Side-chain changes in a minibinder against a LytTR family regulator

The target was a LytTR family transcriptional regulator from Lachnospiraceae, or possibly one domain of it.

Target sequence: MKIKMEIDENLQEEEIIVRCRELSDDVVAMQRRIAEAVHAGMRLTVTRGDLEYFLPLNEILFFETADSVVAVHTATQIYETHLRLYELEKMLPGSFLRVSKSCIMNTGIIRSVRKNITGASEVEFTDSVKKAYVSRSYFKVLTDKLEEKRLKK

Starting binder, the first template: NRKATPAEMEEAREYFRSILAMPGGSPAIYKHIARRYIEHQAPGQPRAKKALQDLFDELLREANQ

In silico complex, binder last:
């Protein structure tokens, strides 16, 4: 596959164009990974008390419901959002995956998964002591997502 | 119905202290985090769950002082 850089000072908006002969599974997977990289600079507005913060998406480990609020977790901080998980699911890039009724995880920074045969499996993230849990029914969806990102062979 | 082992209690103590030290949590959020951890560590084990829950409640009270 060739990678080219073209400079056009007349562009109204920066763009990435994938040219292909057909829309294969490999091309679709590649386009998805490119979209995730482009979204890495995106920010989500969250709150703590009366302050608003603009978090880079790549700093977010997971979202988790706690009673009437959705907690937003970074490596060392906790924030809140008024958005519901189903709303977040629609807004976030594909690297963010719903893994239970109460949790969305950033699959790009998962460090380890400890499988639990009888219940929720435990997930740890790069550079954090925080843990989150994937339900049994979502486990295969999560492991399939992680397989897309690892080195082949 | 088993008891929590000393190793489990020490591991939980370290985890709970780390979580409670993080800014931005509320009692509701911290309690939810603890509940998830305890359920994963001691599924179906009421005595172990109670010991872990009592430990968390103690540490939460200390953090609020």
């Amino acid at each position: 596959m060739k990678i080219k850089m073209e400079i056009d000072e007349n562009l109204q908006e920066e763009e990435i164009i994938v040219r292909c002969r057909e829309l294969s599974d490999d091309v679709v997977a590649m386009q998805r990974r490119i979209a995730e990289a482009v979204h890495a600079g995106m920010r989500l507005t969250v709150t703590r008390g009366d302050l608003e913060y603009f978090l880079p998406l790549n700093e977010i480990l997971f979202f988790e419901t706690a009673d009437s609020v959705v907690a937003v977790h970074t490596a060392t901080q906790i924030y809140e959002t008024h958005l519901r998980l189903y709303e977040l699911e629609k807004m976030l890039p594909g690297s963010f995956l719903r893994v239970s009724k109460s949790c969305i995880m950033n699959t790009g920074i998962i460090r380890s998964v400890r499988k639990n045969i009888t219940g929720a499996s435990e997930v740890e993230f790069t550079d954090s002591v925080k843990k989150a849990y994937v339900s049994r029914s979502y486990f295969k969806v999560l492991t399939d997502k992680l397989e897309e990102k690892r080195l082949k062979k | 119905n088993r008891k929590a082992t000393p190793a489990e209690m020490e591991e939980a103590r370290e985890y709970f202290r780390s979580i409670l030290a993080m800014p931005g949590g509320s009692p509701a959020i911290y309690k939810h985090i603890a509940r998830r951890y305890i359920e994963h560590q001691a599924p179906g084990q009421p005595r172990a769950k109670k010991a872990l829950q009592d430990l968390f409640d103690e540490l939460l009270r200390e953090a609020n002082q």

All structures were predicted, and all binding outcomes were computed from them rather than measured.

The first trial combined Y15->L, G24->K and H32->F, which in the model left the binder far worse at binding. In the template, Y15 of the first helix had rested against the target's K131, while H32 of the second had touched the target's E64 and A66 and hydrogen-bonded to the T65 backbone. Phenylalanine cannot make that bond, but the variant had no reliable placement on the target, so the cause remained open.

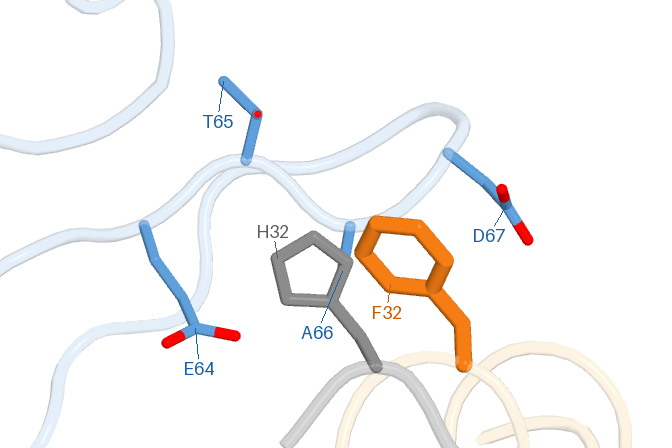
H32->F near the target's E64, T65, A66 and D67, with the old side chain gray, the new one orange and target residues blue. In every panel, a dashed line is a polar contact in that particular model; the description keeps to bonds found in a majority of the models.

Swapping in Y15->L, I33->V and Q41->R gave a much weaker predicted binder. The changes removed the ring beside the target's K131, shortened the second-helix side chain touching its H73, and added a positive charge near its E122. Again no trustworthy complex emerged.

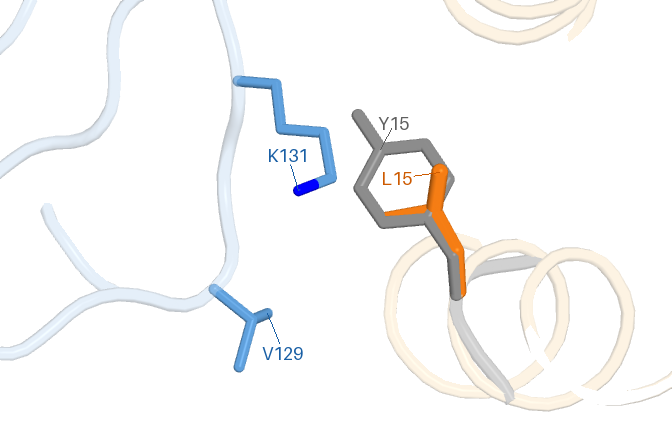
Y15->L laid onto the template's pose, beside the target's V129 and K131.

The binder bearing A28->V, Y37->W and Q41->E, all in the second helix, was predicted to engage the target far less tightly than the template. V28 gained contact with the target's A66 and D67, but W37 only grazed the K131 on which tyrosine had rested. E41 formed a salt bridge with the target's R114 while approaching the negative E122, so repulsion may have offset the attraction.

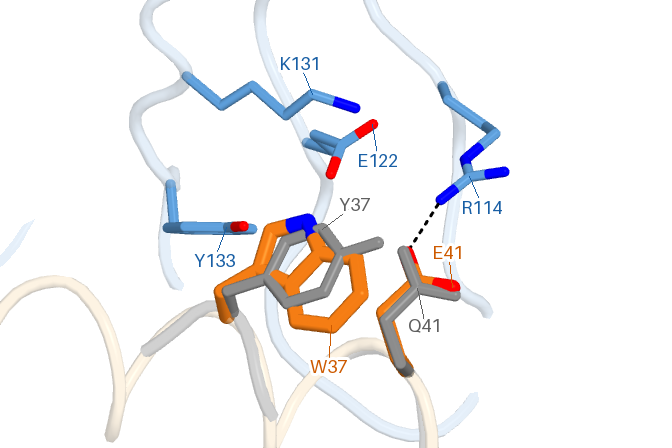
Y37->W and Q41->E with the target's R114, E122, K131 and Y133.

In the model, Y15->Q with A28->E appeared to leave the binder worse at binding. E28 hydrogen-bonded to the target's loop at D67 and S68, but brought its charge close to the like charge of D67. Q15 made no lasting contact, and the binder's Y37 also left the target's K131. The new hydrogen bonds apparently did not repay these costs.

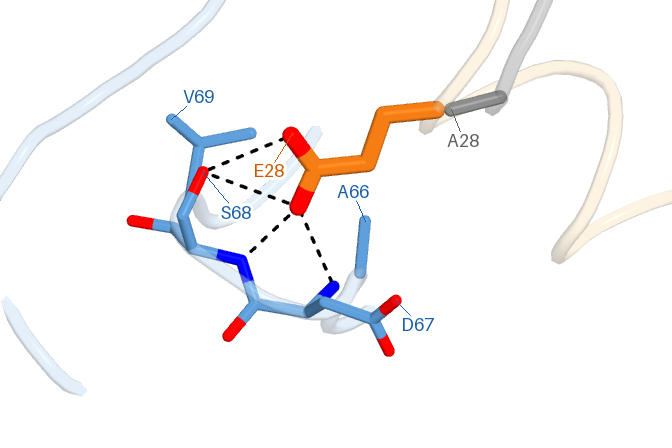
A28->E beside the target's A66, D67, S68 and V69.

Introducing A28->R, H32->R and H40->N gave a binder predicted to be about as good as the template, which was retained. R28 formed a salt bridge with the target's E80, and R32 traded histidine's backbone hydrogen bond for a salt bridge with D67. At the far end of the second helix, N40 kept contact with the target's Y133, lost E122 and bonded to the A120 backbone. Positive charges suited the acidic patch, though gains and losses may have cancelled.

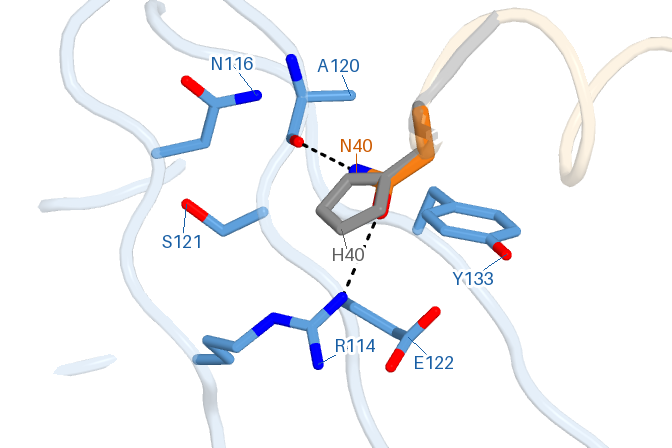
H40->N among the target's R114, N116, A120, S121, E122 and Y133.

With Y15->D and Y37->W, the binder was expected to hold the target far less tightly, and it had no dependable bound position. Both tyrosines had lain against the target's K131. An aromatic ring can cover the hydrocarbon stem of a lysine, which aspartate cannot do, and tryptophan had already made poor contact there.

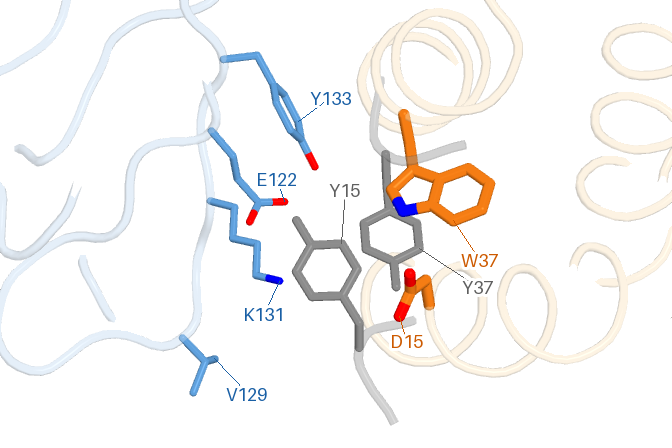
Y37->W and Y15->D near the target's E122, V129, K131 and Y133.

The changes I19->W and G24->L left the modelled binder far worse at binding. I19, in the first helix, had only brushed the target's K130, and G24, in the following loop, its R48 and I78. Added bulk may have crowded the interface, or the loop may have needed glycine's flexibility, but the predicted complex was too uncertain to tell.

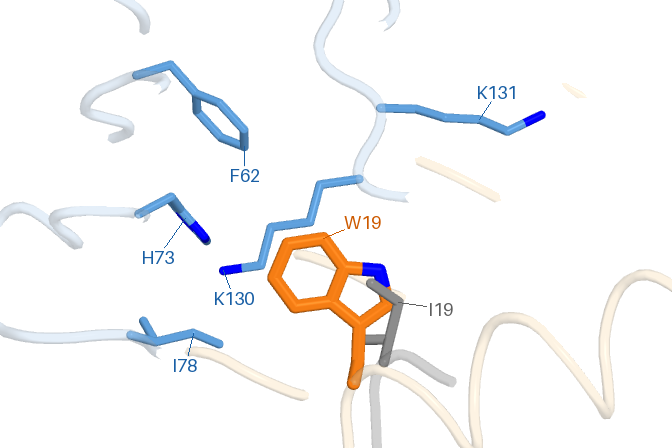
I19->W with the target's F62, H73, I78, K130 and K131.

Substituting F16->L, M22->E and Y30->K produced a weaker predicted binder. In the loop, E22 kept methionine's contacts with the target's T76 and K130, adding a salt bridge to K130 and a hydrogen bond to the Q77 backbone. The binder's I29 shifted from the target's I78 toward A66, but the contacts did not readily explain the decline. F16 and Y30 had scarcely met the target, so their rings may have supported the binder's own fold.

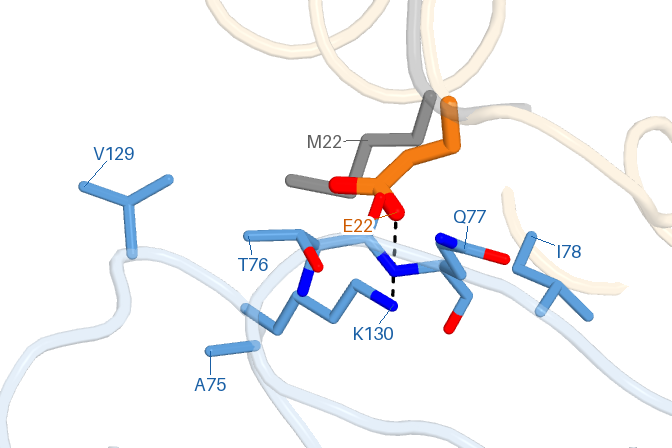
M22->E beside the target's A75, T76, Q77, I78, V129 and K130.

A binder carrying M22->L and H40->L was predicted to engage the target far more loosely, and could not be placed with confidence. Branched leucine replaced both the flexible methionine against the target's T76 and K130 and the flat histidine against its E122 and Y133. Either change of shape could have spoiled the fit.

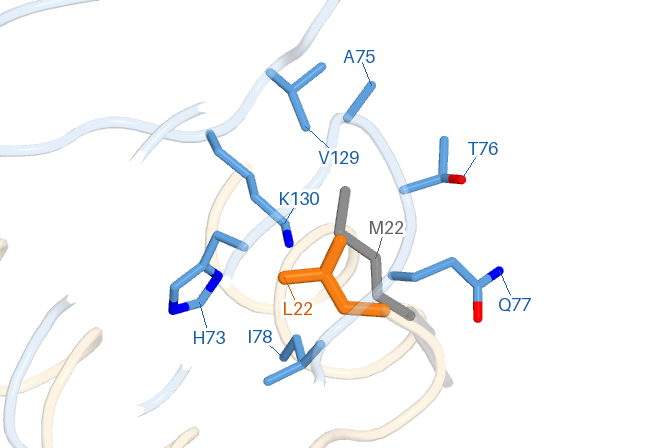
M22->L laid onto the template's pose, near the target's H73, T76, Q77, I78 and K130.

In the model, G24->E, H32->Y and Y37->R made the binder far worse at binding, with no credible docked arrangement. The changes put an acid in place of the loop glycine and a larger ring against the target's E64 and A66. They also set a positive charge beside the target's K131, where repulsion was plausible.

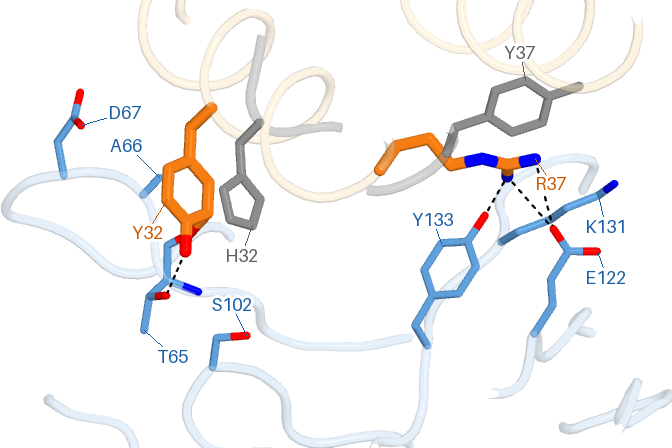
H32->Y and Y37->R with the target's T65, A66, D67, E122, K131 and Y133.

Swapping in H40->F and L60->F gave a stronger predicted binder, which became the template. Histidine had touched the target's E122 and Y133, whereas F40 spread across R114, N116 and S121 as well. The binder's Y30 also settled against the target's I78. A broad nonpolar ring probably suited the surface formed by Y133 and the stems of its polar neighbours. F60, in the third helix, stayed clear of the target, although an indirect contribution could not be excluded.

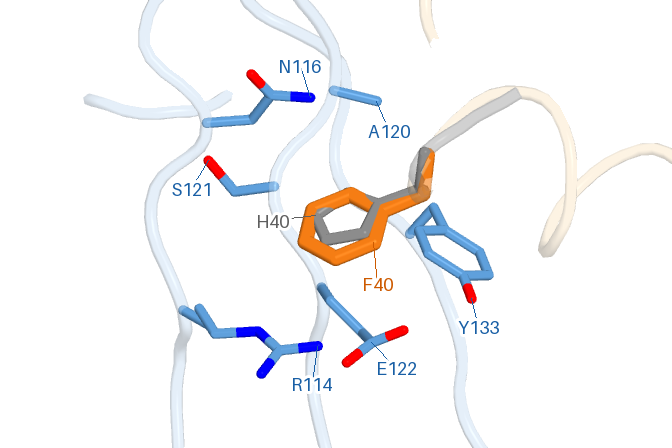
H40->F among the target's R114, N116, A120, S121, E122 and Y133.

The binder bearing I29->L and F40->L was expected to engage the target far less tightly than the new template, and its placement was unreliable. I29, early in the second helix, had fitted against the target's V69, A71, I78 and E80, and leucine moved the side chain's branch point. At position 40, leucine had now appeared in two heavy losses, suggesting that hydrophobicity alone was insufficient there.

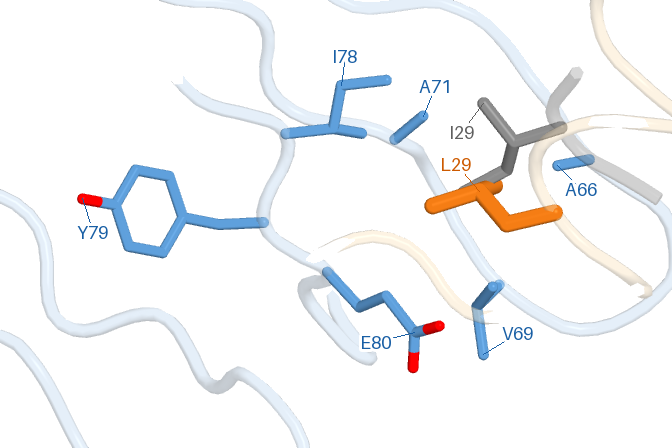
I29->L near the target's A66, V69, A71, I78, Y79 and E80.

Together, Y15->F, S26->T and Y37->R appeared in the model to leave the binder far worse at binding. F15 preserved the contact with the target's K131, and T26 in the loop remained marginal, but R37 abandoned K131 for a salt bridge with E122. The binder's F40, Y30 and P23 also lost contacts with the target's N116, I78 and R48, respectively. The salt bridge seemed a poor exchange for the tyrosine's packing.

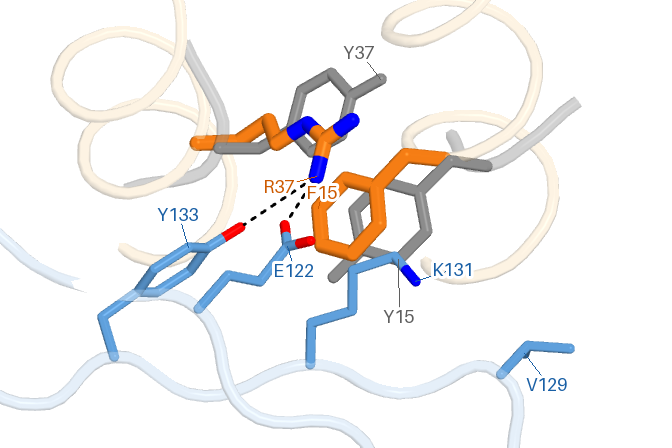
Y37->R and Y15->F with the target's E122, V129, K131 and Y133.

Introducing Y30->K, F40->H and P43->E yielded a weaker predicted binder. E43, in the loop after the second helix, hydrogen-bonded to the target's N116 and T118, and H40 to the A120 backbone. However, histidine gave up the packing against R114, N116 and S121, and both K30 and the binder's I29 lost the target's I78. The lost nonpolar contact probably outweighed the polar gains.

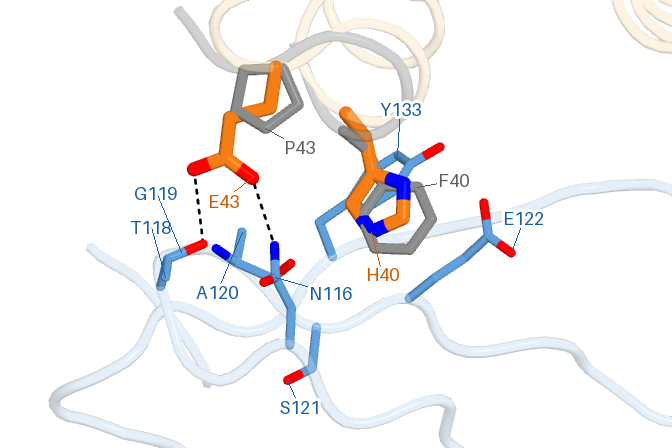
F40->H and P43->E near the target's N116, T118, A120, S121, E122 and Y133.

With S26->K, I29->M and Y37->E, the binder was predicted to hold the target far less tightly. K26 and E37 formed salt bridges with the target's E80 and K131, respectively, and E37 hydrogen-bonded to Y133, though it also approached the like-charged E122. M29 touched the target's A66 and A71 but lost V69, I78 and E80. Charge pairs, which compete with water, apparently could not replace a close fit.

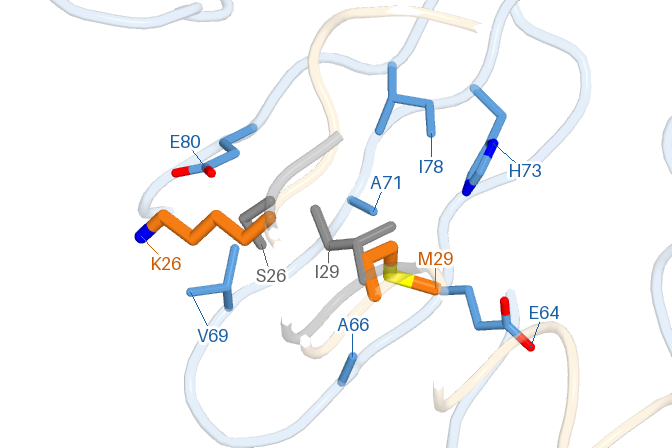
I29->M and S26->K with the target's A66, V69, A71, I78 and E80.

In the model, E11->L with F40->R left the binder far worse at binding, without a convincing bound structure. E11, in the first helix, had made no lasting target contact, which made position 40 the likelier cause. Arginine might have paired with the target's E122, but it removed the ring and introduced a positive charge near R114.

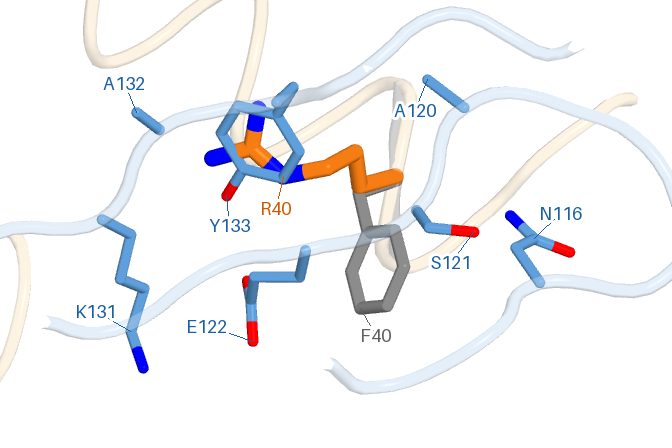
F40->R laid onto the template's pose, near the target's N116, A120, S121, E122, K131 and Y133.

Swapping in E11->F, A42->V and K49->Q gave a stronger predicted binder, which became the template. These positions, in the first helix, the second loop and the third helix, made no persistent target contact before or after. Elsewhere, the binder's Q41 gained hydrogen bonds to the target's R114 and E122, and I29 reached A66. Meanwhile the binder's P23 lost its bond to R48, and H32 lost E64 and the T65 backbone. A small repositioning may have helped, but the contacts did not single out any change.

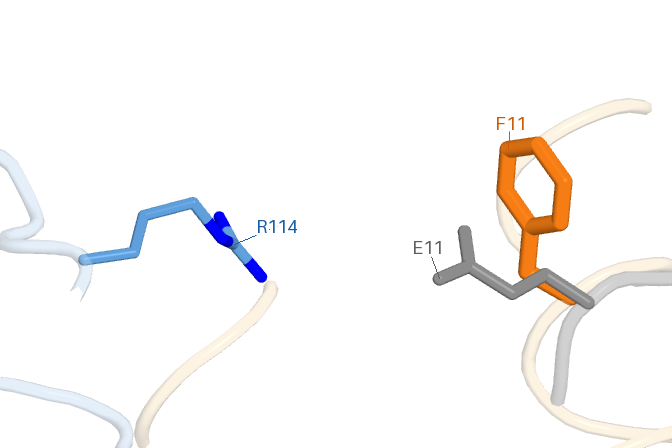
E11->F shown with the target's R114.

This last template was the best design, carrying E11->F, H40->F, A42->V, K49->Q and L60->F. Its predicted binding was far better than that of the starting binder, and its interface was modelled with confidence.

Final binder: NRKATPAEMEFAREYFRSILAMPGGSPAIYKHIARRYIEFQVPGQPRAQKALQDLFDELFREANQ

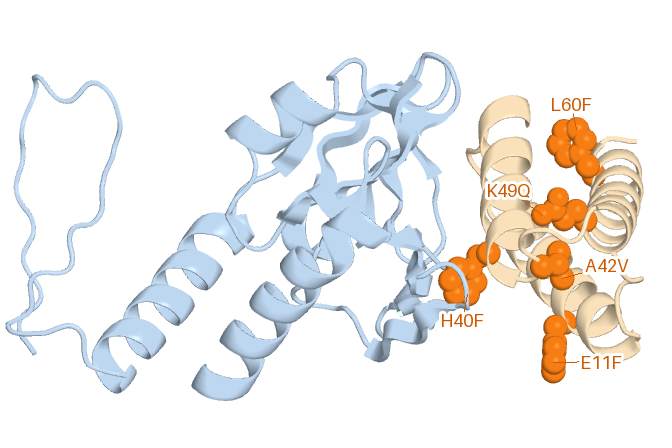
The final complex, with the target pale blue, the binder pale orange and side chains that differ from the start as orange spheres.

The predictions favored close packing along the binder's second helix, with the caveat that no change was tested alone. Position 40 did best with phenylalanine against the target's surface from R114 to Y133. Position 29 favored isoleucine on the target's A66, V69, A71, I78 and E80, with Y30 also covering I78. Tyrosines at 15 and 37 lay against the target's K131, and every variant replacing either was predicted to be weaker. In the first loop, the favored designs kept M22 against the target's T76 and K130, P23 in a backbone hydrogen bond with I78, and glycine at 24.

Polar contacts complemented this packing. The binder's R36, never varied, formed a salt bridge with the target's E64 and a hydrogen bond with S102. Neutral Q41 could bond to both the positive R114 and the negative E122 of the target. Position 32 accepted histidine or, alongside other changes, arginine.

The predictions argued against leucine or arginine at 40, phenylalanine or tyrosine at 32, bulk at 24, lysine at 30, and acids close to the target's D67 or E122. New salt bridges and hydrogen bonds brought no predicted gain when well-fitted packing was given up alongside them.